Researcher: The target is a bacterial BrnT family toxin: MVKQHWIDHAIFKWDEAKAESNRRKHGVGFEQAVSAFDDPCALVRYDAAHSQEEDRFHLLGMVGTTLVLLVVFTEQDVIRIISARKATRQEVRYYERHR

The starting nanobody, numbered sequentially along its chain, is: QVQLVESGGGLVQAGGSLRLSCAASGRIDRRYTMGWFRQAPGKEREIVGAIILAIGLTYYADSVRGRVTISRDYAQNTVYLQMNSLKPEDTAVYYCAAEDNSAFGGVRDPDAYDYWGQGTQVTVSS

In silico complex, binder last:
């Protein structure tokens, strides 16, 4: 089952089963992860190694004032969230250094 | 591999508007971040704004926020900078730049951008 979600500059979708699995595994909801895409300091990286059939990206972005997430997504017409987790200590340090 | 050509610069009176264009000769797809920078004589090159194409997020420098808008036309492979309420302080050479996002990088850092246009002069008279 595919769920669709909106913010001002992007449309999101994801598989409900993947979202539930991600929440159980990482403690992060995909609805929560959408907010990281509105972080004006978000960092994006293209994952060339996994972009064979669709372009795959990683985002480091903040939710609220304290939580940095790493979000894996693909993009064609809309953003499809694949996974989301809390950033590691090293990733947070990287985010802070480049904001 | 990617060539960028700016156009739309010129002389304009204070309070006026200009629309700059950045045409790409190579493929600019959604993996790129596109930036607009400017450099006035005797000053360092500074960010004006950027768009992260993969997510559609725009960033604008404080000095121009509310007066500029970045938009894109994928069919024409072009990114635009709309500038309104222009001030003499906006006088500069304006550059378009592209970053391929092979690593995480800040949109504000000119050193993160791999491809640069030749620039277009914008002059705002009093």
């Amino acid at each position: 089952m595919v769920k669709q979600h909106w913010i001002d500059h992007a449309i999101f979708k994801w598989d409900e089963a993947k979202a539930e699995s991600n929440r159980r595994k990482h403690g992060v909801g995909f609805e929560q992860a959408v907010s990281a895409f509105d972080d004006p300091c978000a960092l994006v990286r293209y994952d060339a190694a996994h972009s064979q059939e669709e372009d795959r990206f990683h985002l480091l972005g903040m939710v609220g004032t304290t939580l940095v997430l790493l979000v894996v997504f693909t993009e064609q017409d809309v953003i499809r969230i694949i996974s989301a987790r809390k950033a590691t200590r090293q990733e947070v340090r990287y985010y802070e250094r480049h904001r | 591999q990617v060539q960028l050509v700016e156009s739309g610069g010129g002389l304009v009176q204070a309070g006026g508007s200009l629309r700059l264009s950045c045409a790409a000769s190579g493929r600019i797809d959604r993996r790129y971040t596109m930036g607009w920078f400017r450099q006035a004589p005797g000053k360092e090159r500074e960010i004006v704004g950027a768009i992260i194409l993969a997510i559609g997020l725009t960033y604008y420098a404080d000095s121009v926020r509310g007066r500029v808008t970045i938009s894109r036309d994928y069919a024409q492979n072009t990114v635009y900078l709309q500038m309104n309420s222009l001030k003499p302080e906006d006088t500069a050479v304006y550059y378009c730049a592209a970053e391929d996002n092979s690593a995480f990088g800040g949109v504000r850092d000119p050193d993160a951008y791999d491809y640069w246009g030749q620039g277009t002069q914008v002059t705002v008279s009093s």

Modeller: All structures and binding effects discussed here are inferred by computation, not observed experimentally.

Researcher: Round 1 is R30K/G56N/Y59N/G106S. In CDR1, R30 makes a salt bridge with target E75 and a hydrogen bond to the Q76 backbone. G56 in CDR2 grazes target H9, Y59 has no lasting partner, and G106 in CDR3 brushes target L43 and H98.

Modeller: Predicted affinity increases, making this the baseline. K30 keeps the salt bridge, though the Q76 bond goes, as does binder L57's contact with target D38. N56, N59 and S106 hydrogen-bond to the target backbone at H9, P40 and H98 respectively. These added polar links probably outweigh the losses.

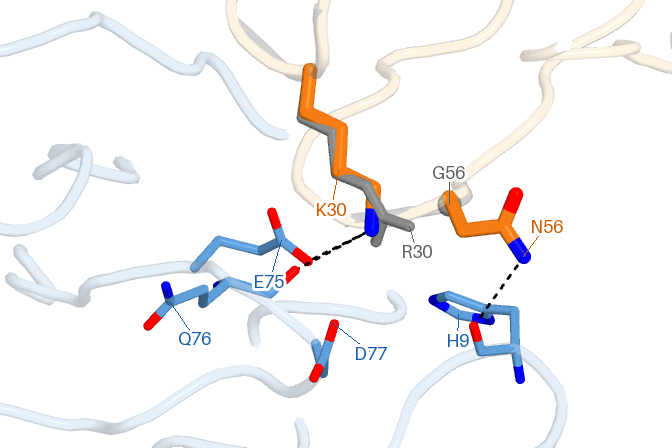
R30K and G56N near target H9, E75 and Q76, with old side chains gray, new ones orange and target residues blue. Only one of the repeated predictions is pictured each time, with dashes for its possible hydrogen bonds; the description keeps to bonds found in a majority of the models.

Researcher: Round 2 tries K30Q/R31I/I52S/A54L. K30 pairs with target E75, while R31, I52 and A54 rest against target Y46, V44 and F57 respectively.

Modeller: It underperforms badly in silico, and no reliable binding arrangement emerges. Losing charge and reshaping several packing residues at once may be too disruptive.

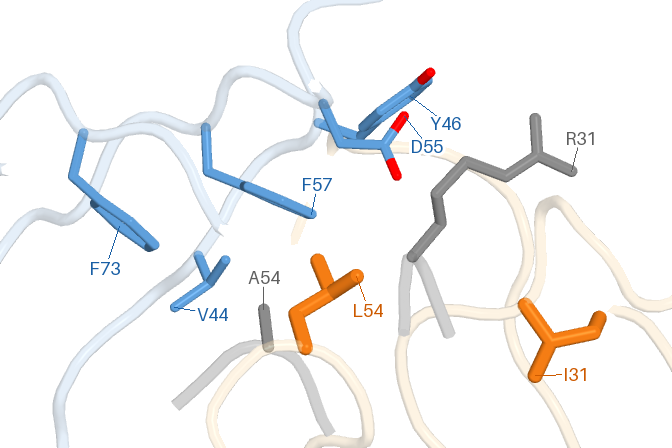
A54L and R31I overlaid on the earlier pose, near target V44, Y46, F57 and F73.

Researcher: What about L57K/R108Y in round 3? L57 in CDR2 touches target H9, and R108 in CDR3 has no stable contact.

Modeller: The modelled interaction gets stronger, so both mutations carry forward. K57 reaches target D38 as well as H9, plausibly helped by its positive charge. Y108 hydrogen-bonds to the target's P40 backbone, while binder N59 loses its bond there.

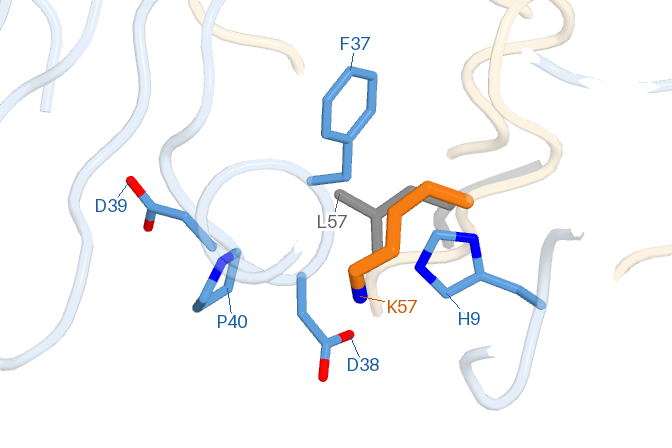
L57K beside target H9, D38 and P40.

Researcher: Round 4 is R31L/K57Q/N101S. R31 lies against target Y46, and K57 against H9 and D38. N101 in CDR3 touches target V44 and R45 and bonds to Y46, backbone to backbone.

Modeller: Predicted affinity decreases sharply, with no dependable placement on the target. Serine could in principle keep that backbone bond, so lost side-chain packing or charge may be responsible.

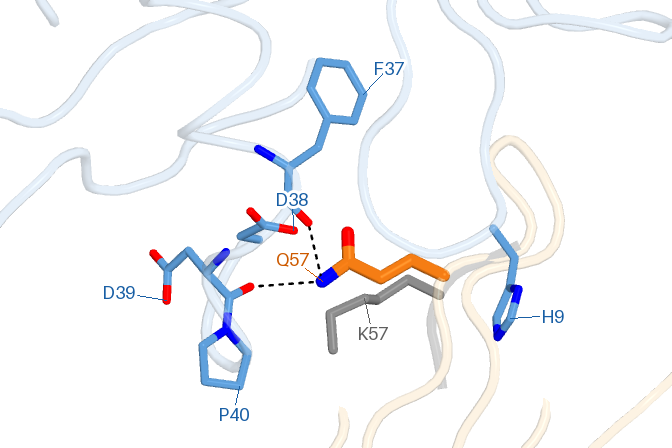
K57Q with target H9, F37 and D38.

Researcher: Round 5 brings I52V/I55W/N56L, all in CDR2. I52 meets target V44, and I55 nestles among target F37, F73 and I79. Both I55's backbone and N56 hydrogen-bond to target H9.

Modeller: This underperforms the baseline in silico. W55 adds contacts with target V44 and L59 and a bond to the F37 backbone, but V52 hardly reaches V44. L56 merely leans on H9, both hydrogen bonds there disappear, and binder K57 loses touch with it. Extra bulk apparently cannot compensate.

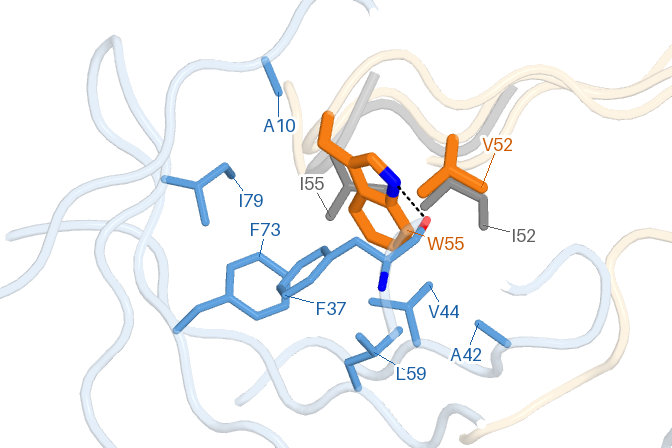
I55W and I52V among target F37, V44, L59, F73 and I79.

Researcher: Round 6 tests F104W/Y108F. F104 in CDR3 sits among target L43, V44, R45, H58, L59, L60 and Y94, with its backbone bonded to Y94. Y108 bonds to the target's P40 backbone.

Modeller: The modelled interaction gets weaker. W104 keeps most of those neighbors and reaches target L70, but loses Y94 entirely. F108, lacking a hydroxyl to donate a hydrogen bond, loses its hold. Either loss could explain the decline.

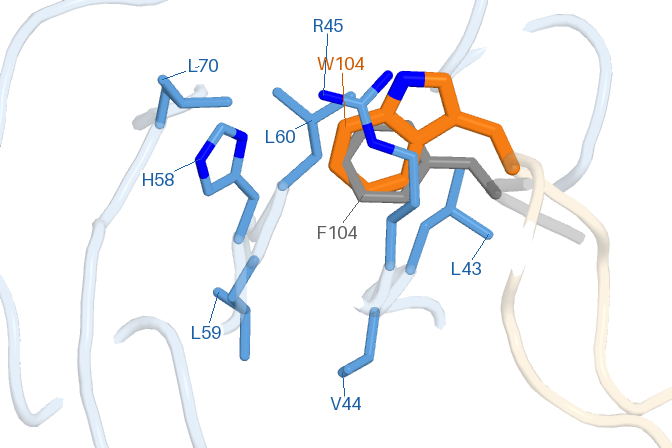
F104W surrounded by target L43, V44, R45, H58, L59, L60 and L70.

Researcher: And N101W/F104Q in round 7? N101 runs along target V44 to Y46, and F104 fills the pocket around target L43, L60 and Y94.

Modeller: There is a large decrease in predicted affinity, and the pose is uncertain. Polar glutamine probably suits that largely hydrophobic pocket poorly, and tryptophan may crowd the neighboring strand.

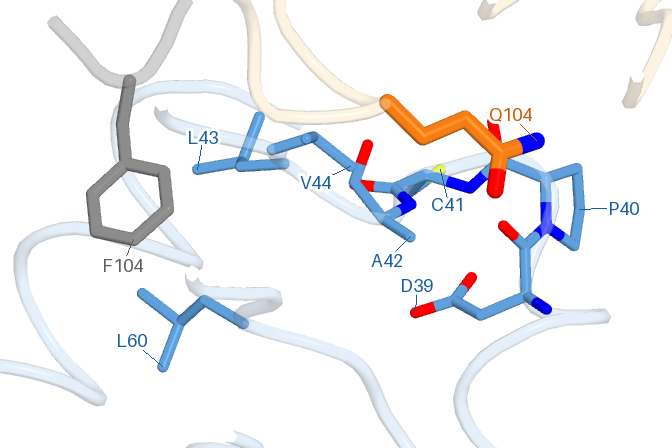
F104Q superimposed on the earlier pose, near target L43, V44 and L60.

Researcher: Round 8 combines A54V/N56G/N59Y/Y108R. A54 contacts target F57 and F73, and N59 touches target P40. N56 and Y108 bond to the target backbone at H9 and P40.

Modeller: The combination underperforms in silico. V54 additionally reaches target E75, but G56 and Y59 find no regular partner, and R108 bonds to the target's R99 backbone instead. Binder K57 trades H9 for a bond to the D38 backbone, and I55 loses target H9 and I79. Reverting positions 56, 59 and 108 likely costs useful anchors.

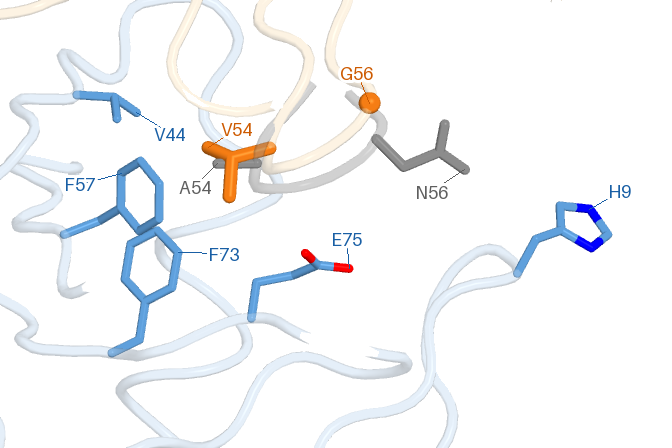
A54V and N56G with target H9, F57, F73 and E75.

Researcher: In round 9 we have K30S/N59L/G105F. K30 forms the salt bridge with target E75, N59 rests on target P40, and G105 in CDR3 skims target L43.

Modeller: Predicted affinity decreases. S30 offers E75 only a neutral hydrogen bond, L59 still touches P40, and F105 gains little from its ring. Binder K57 bonds to the target's D38 backbone, while I55 loses its H9 bond. The missing charge pair is a plausible cause.

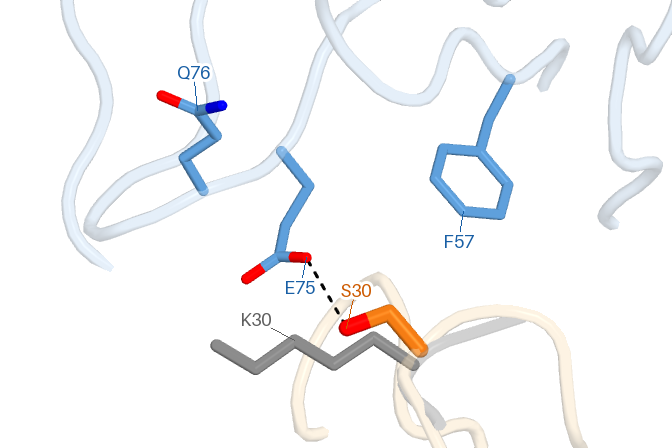
K30S near target E75 and Q76.

Researcher: Round 10 is K57V/N101F/Y108R. K57 touches target H9 and D38, N101 lines target V44 to Y46, and Y108 bonds to target P40.

Modeller: The modelled interaction gets much weaker, without a trustworthy pose. Round 8 keeps a pose with R108, which casts suspicion on the shorter, uncharged V57 or the bulky F101.

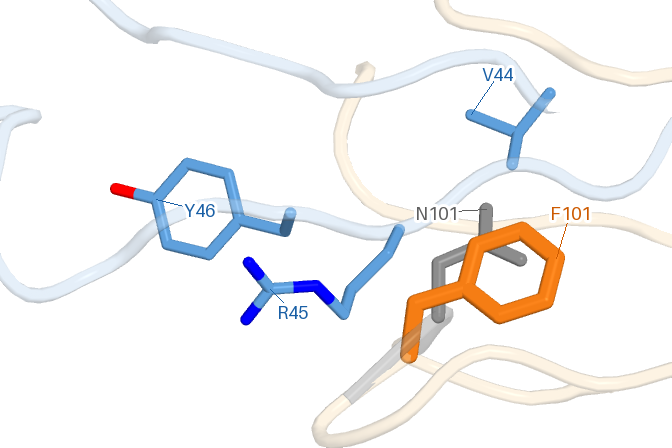
N101F alongside target V44, R45 and Y46.

Researcher: How does I55A/A103P fare in round 11? I55 contacts target F37, F73 and I79 and bonds to H9, while A103 in CDR3 lightly touches target V44 and R45.

Modeller: It heavily underperforms in silico, with no convincing docked arrangement. Alanine may leave the hydrophobic patch underfilled, and proline could distort the loop beside binder F104.

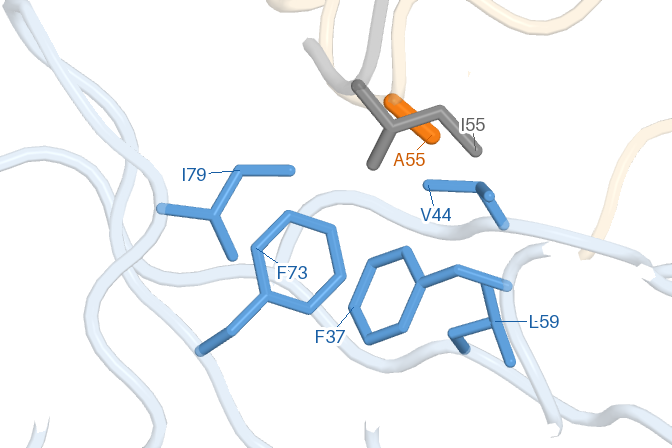
I55A facing target F37, F73 and I79.

Researcher: Round 12 pairs F104Q/Y108I. F104 occupies the target's L43, L60 and Y94 pocket, and Y108 bonds to target P40.

Modeller: Predicted affinity decreases steeply. Q104 leaves the pocket and only grazes target H98, and I108 makes no lasting contact. Binder residues 55 to 57 lose their links to target H9, although K57 bonds to the D38 backbone. These CDR3 anchors seem to help position CDR2 too.

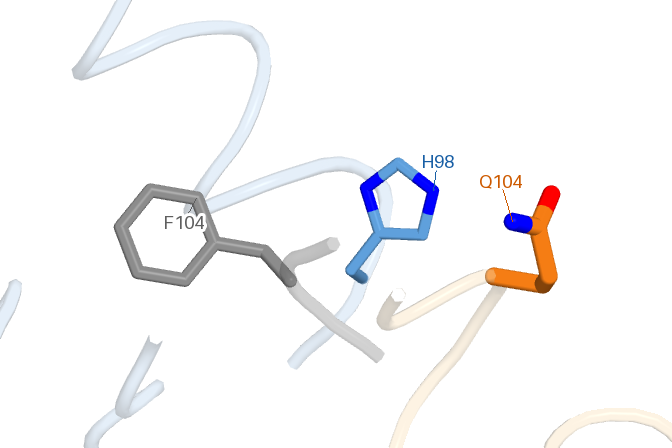
F104Q near target H98, with the old binder overlaid on the new pose.

Researcher: Round 13 makes R31S/I55T. R31 leans on target Y46, and I55 has its H9 bond and the target's F37, F73 and I79 patch.

Modeller: The modelled interaction becomes far weaker. S31 still touches Y46 and adds target F57, whereas T55 keeps F37 and F73 but loses I79 and H9. A smaller, more polar residue probably fits this patch poorly, though losing the arginine may also matter.

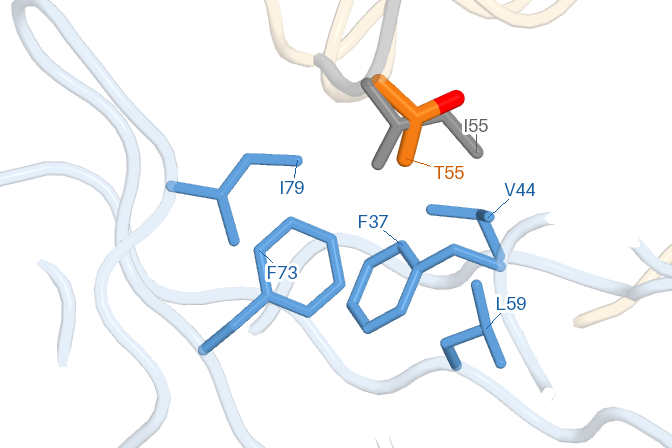
I55T amid target F37, F73 and I79.

Researcher: Round 14 is A54V/E99L/A103I. A54 touches target F57 and F73. In CDR3, E99 has no consistent partner, and A103 brushes target V44 and R45.

Modeller: This outperforms in silico and becomes the baseline. V54 extends to target E75, perhaps filling the space better, although it also appears in round 8's weaker design. L99 remains unengaged and I103 marginal, so contacts do not explain any contribution from them.

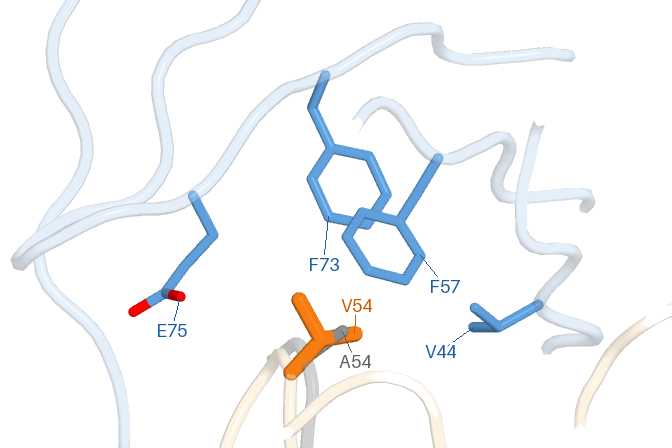
A54V next to target F57, F73 and E75.

Researcher: Round 15 tries I52L/K57Q/I103D/S106N. I52 meets target V44, K57 touches target H9 and D38, I103 skims target V44 and R45, and S106 bonds to the target's H98 backbone.

Modeller: Predicted affinity decreases. L52 and N106 preserve their contacts, and D103 gains a salt bridge with R45. Q57 swaps D38 for bonds to the target backbone at F37 and D39, and binder K30 bonds to the target's Q76 backbone. The contacts do not explain the decline, though stripping water from polar groups can cancel their benefit.

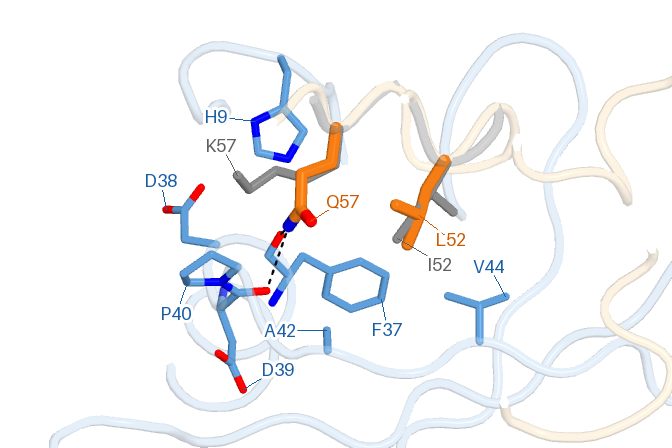
K57Q and I52L near target H9, F37, D38, D39 and V44.

Researcher: Round 16 is F104L/Y108W. F104 fills its pocket, now including target L70, and Y108 both touches and bonds to target P40.

Modeller: It underperforms by a wide margin in silico. W108 retains both P40 interactions, but L104 no longer reaches target H58, L59, L60 or L70. That points to incomplete pocket filling, suggesting that hydrophobicity alone is insufficient.

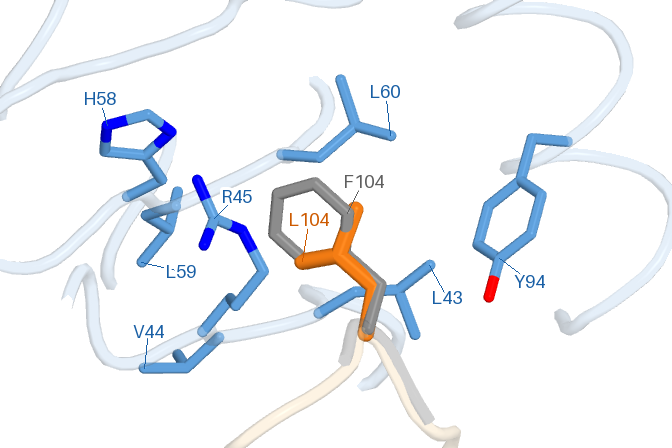
F104L with target L43, H58, L59, L60 and Y94.

Researcher: Round 17 combines R31K/V54L/S102F/F104S. R31 contacts target Y46 and F57, and V54 meets target F57, F73 and E75. S102 in CDR3 grazes target R45, and F104 sits in its pocket.

Modeller: The modelled interaction gets much weaker, and no credible pose remains. Serine probably leaves the pocket empty, though the other mutations may contribute.

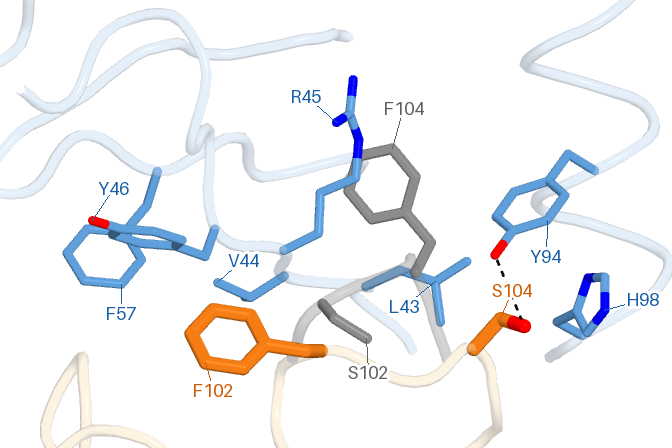
F104S and S102F near target L43, R45, Y46 and Y94.

Researcher: Which design is best overall?

Modeller: The round 14 baseline, carrying R30K/A54V/G56N/L57K/Y59N/E99L/A103I/G106S/R108Y. Its predicted affinity is far above the starting design's, and its interface is modelled with confidence.

Its sequence is: QVQLVESGGGLVQAGGSLRLSCAASGRIDKRYTMGWFRQAPGKEREIVGAIILVINKTNYADSVRGRVTISRDYAQNTVYLQMNSLKPEDTAVYYCAALDNSIFGSVYDPDAYDYWGQGTQVTVSS

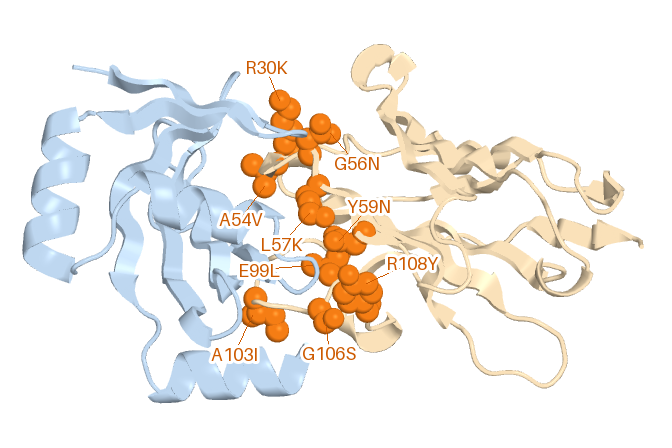
The final complex, with the target pale blue, the binder pale orange and side chains that differ from the start as orange spheres.

Researcher: What does this target want from a binder?

Modeller: The predictions favor phenylalanine at binder position 104, filling the target pocket around L43, L60 and Y94, and isoleucine at 55, against target F37, F73 and I79. Binder I52 and V54 add compact hydrophobic packing, while R31 and N101 hold the region around target Y46.

Around this core, they favor a positive charge at binder position 30 for target E75, and lysine at 57 near target D38. Binder N56, S106 and Y108 supply hydrogen bonds to the target backbone at H9, H98 and P40, with N59 also resting on P40.

They disfavor smaller, polar or oversized replacements at 55 and 104, bulky aromatics at 101, and giving up those peripheral bonds. Since mutations always come in groups here, each individual preference remains an inference.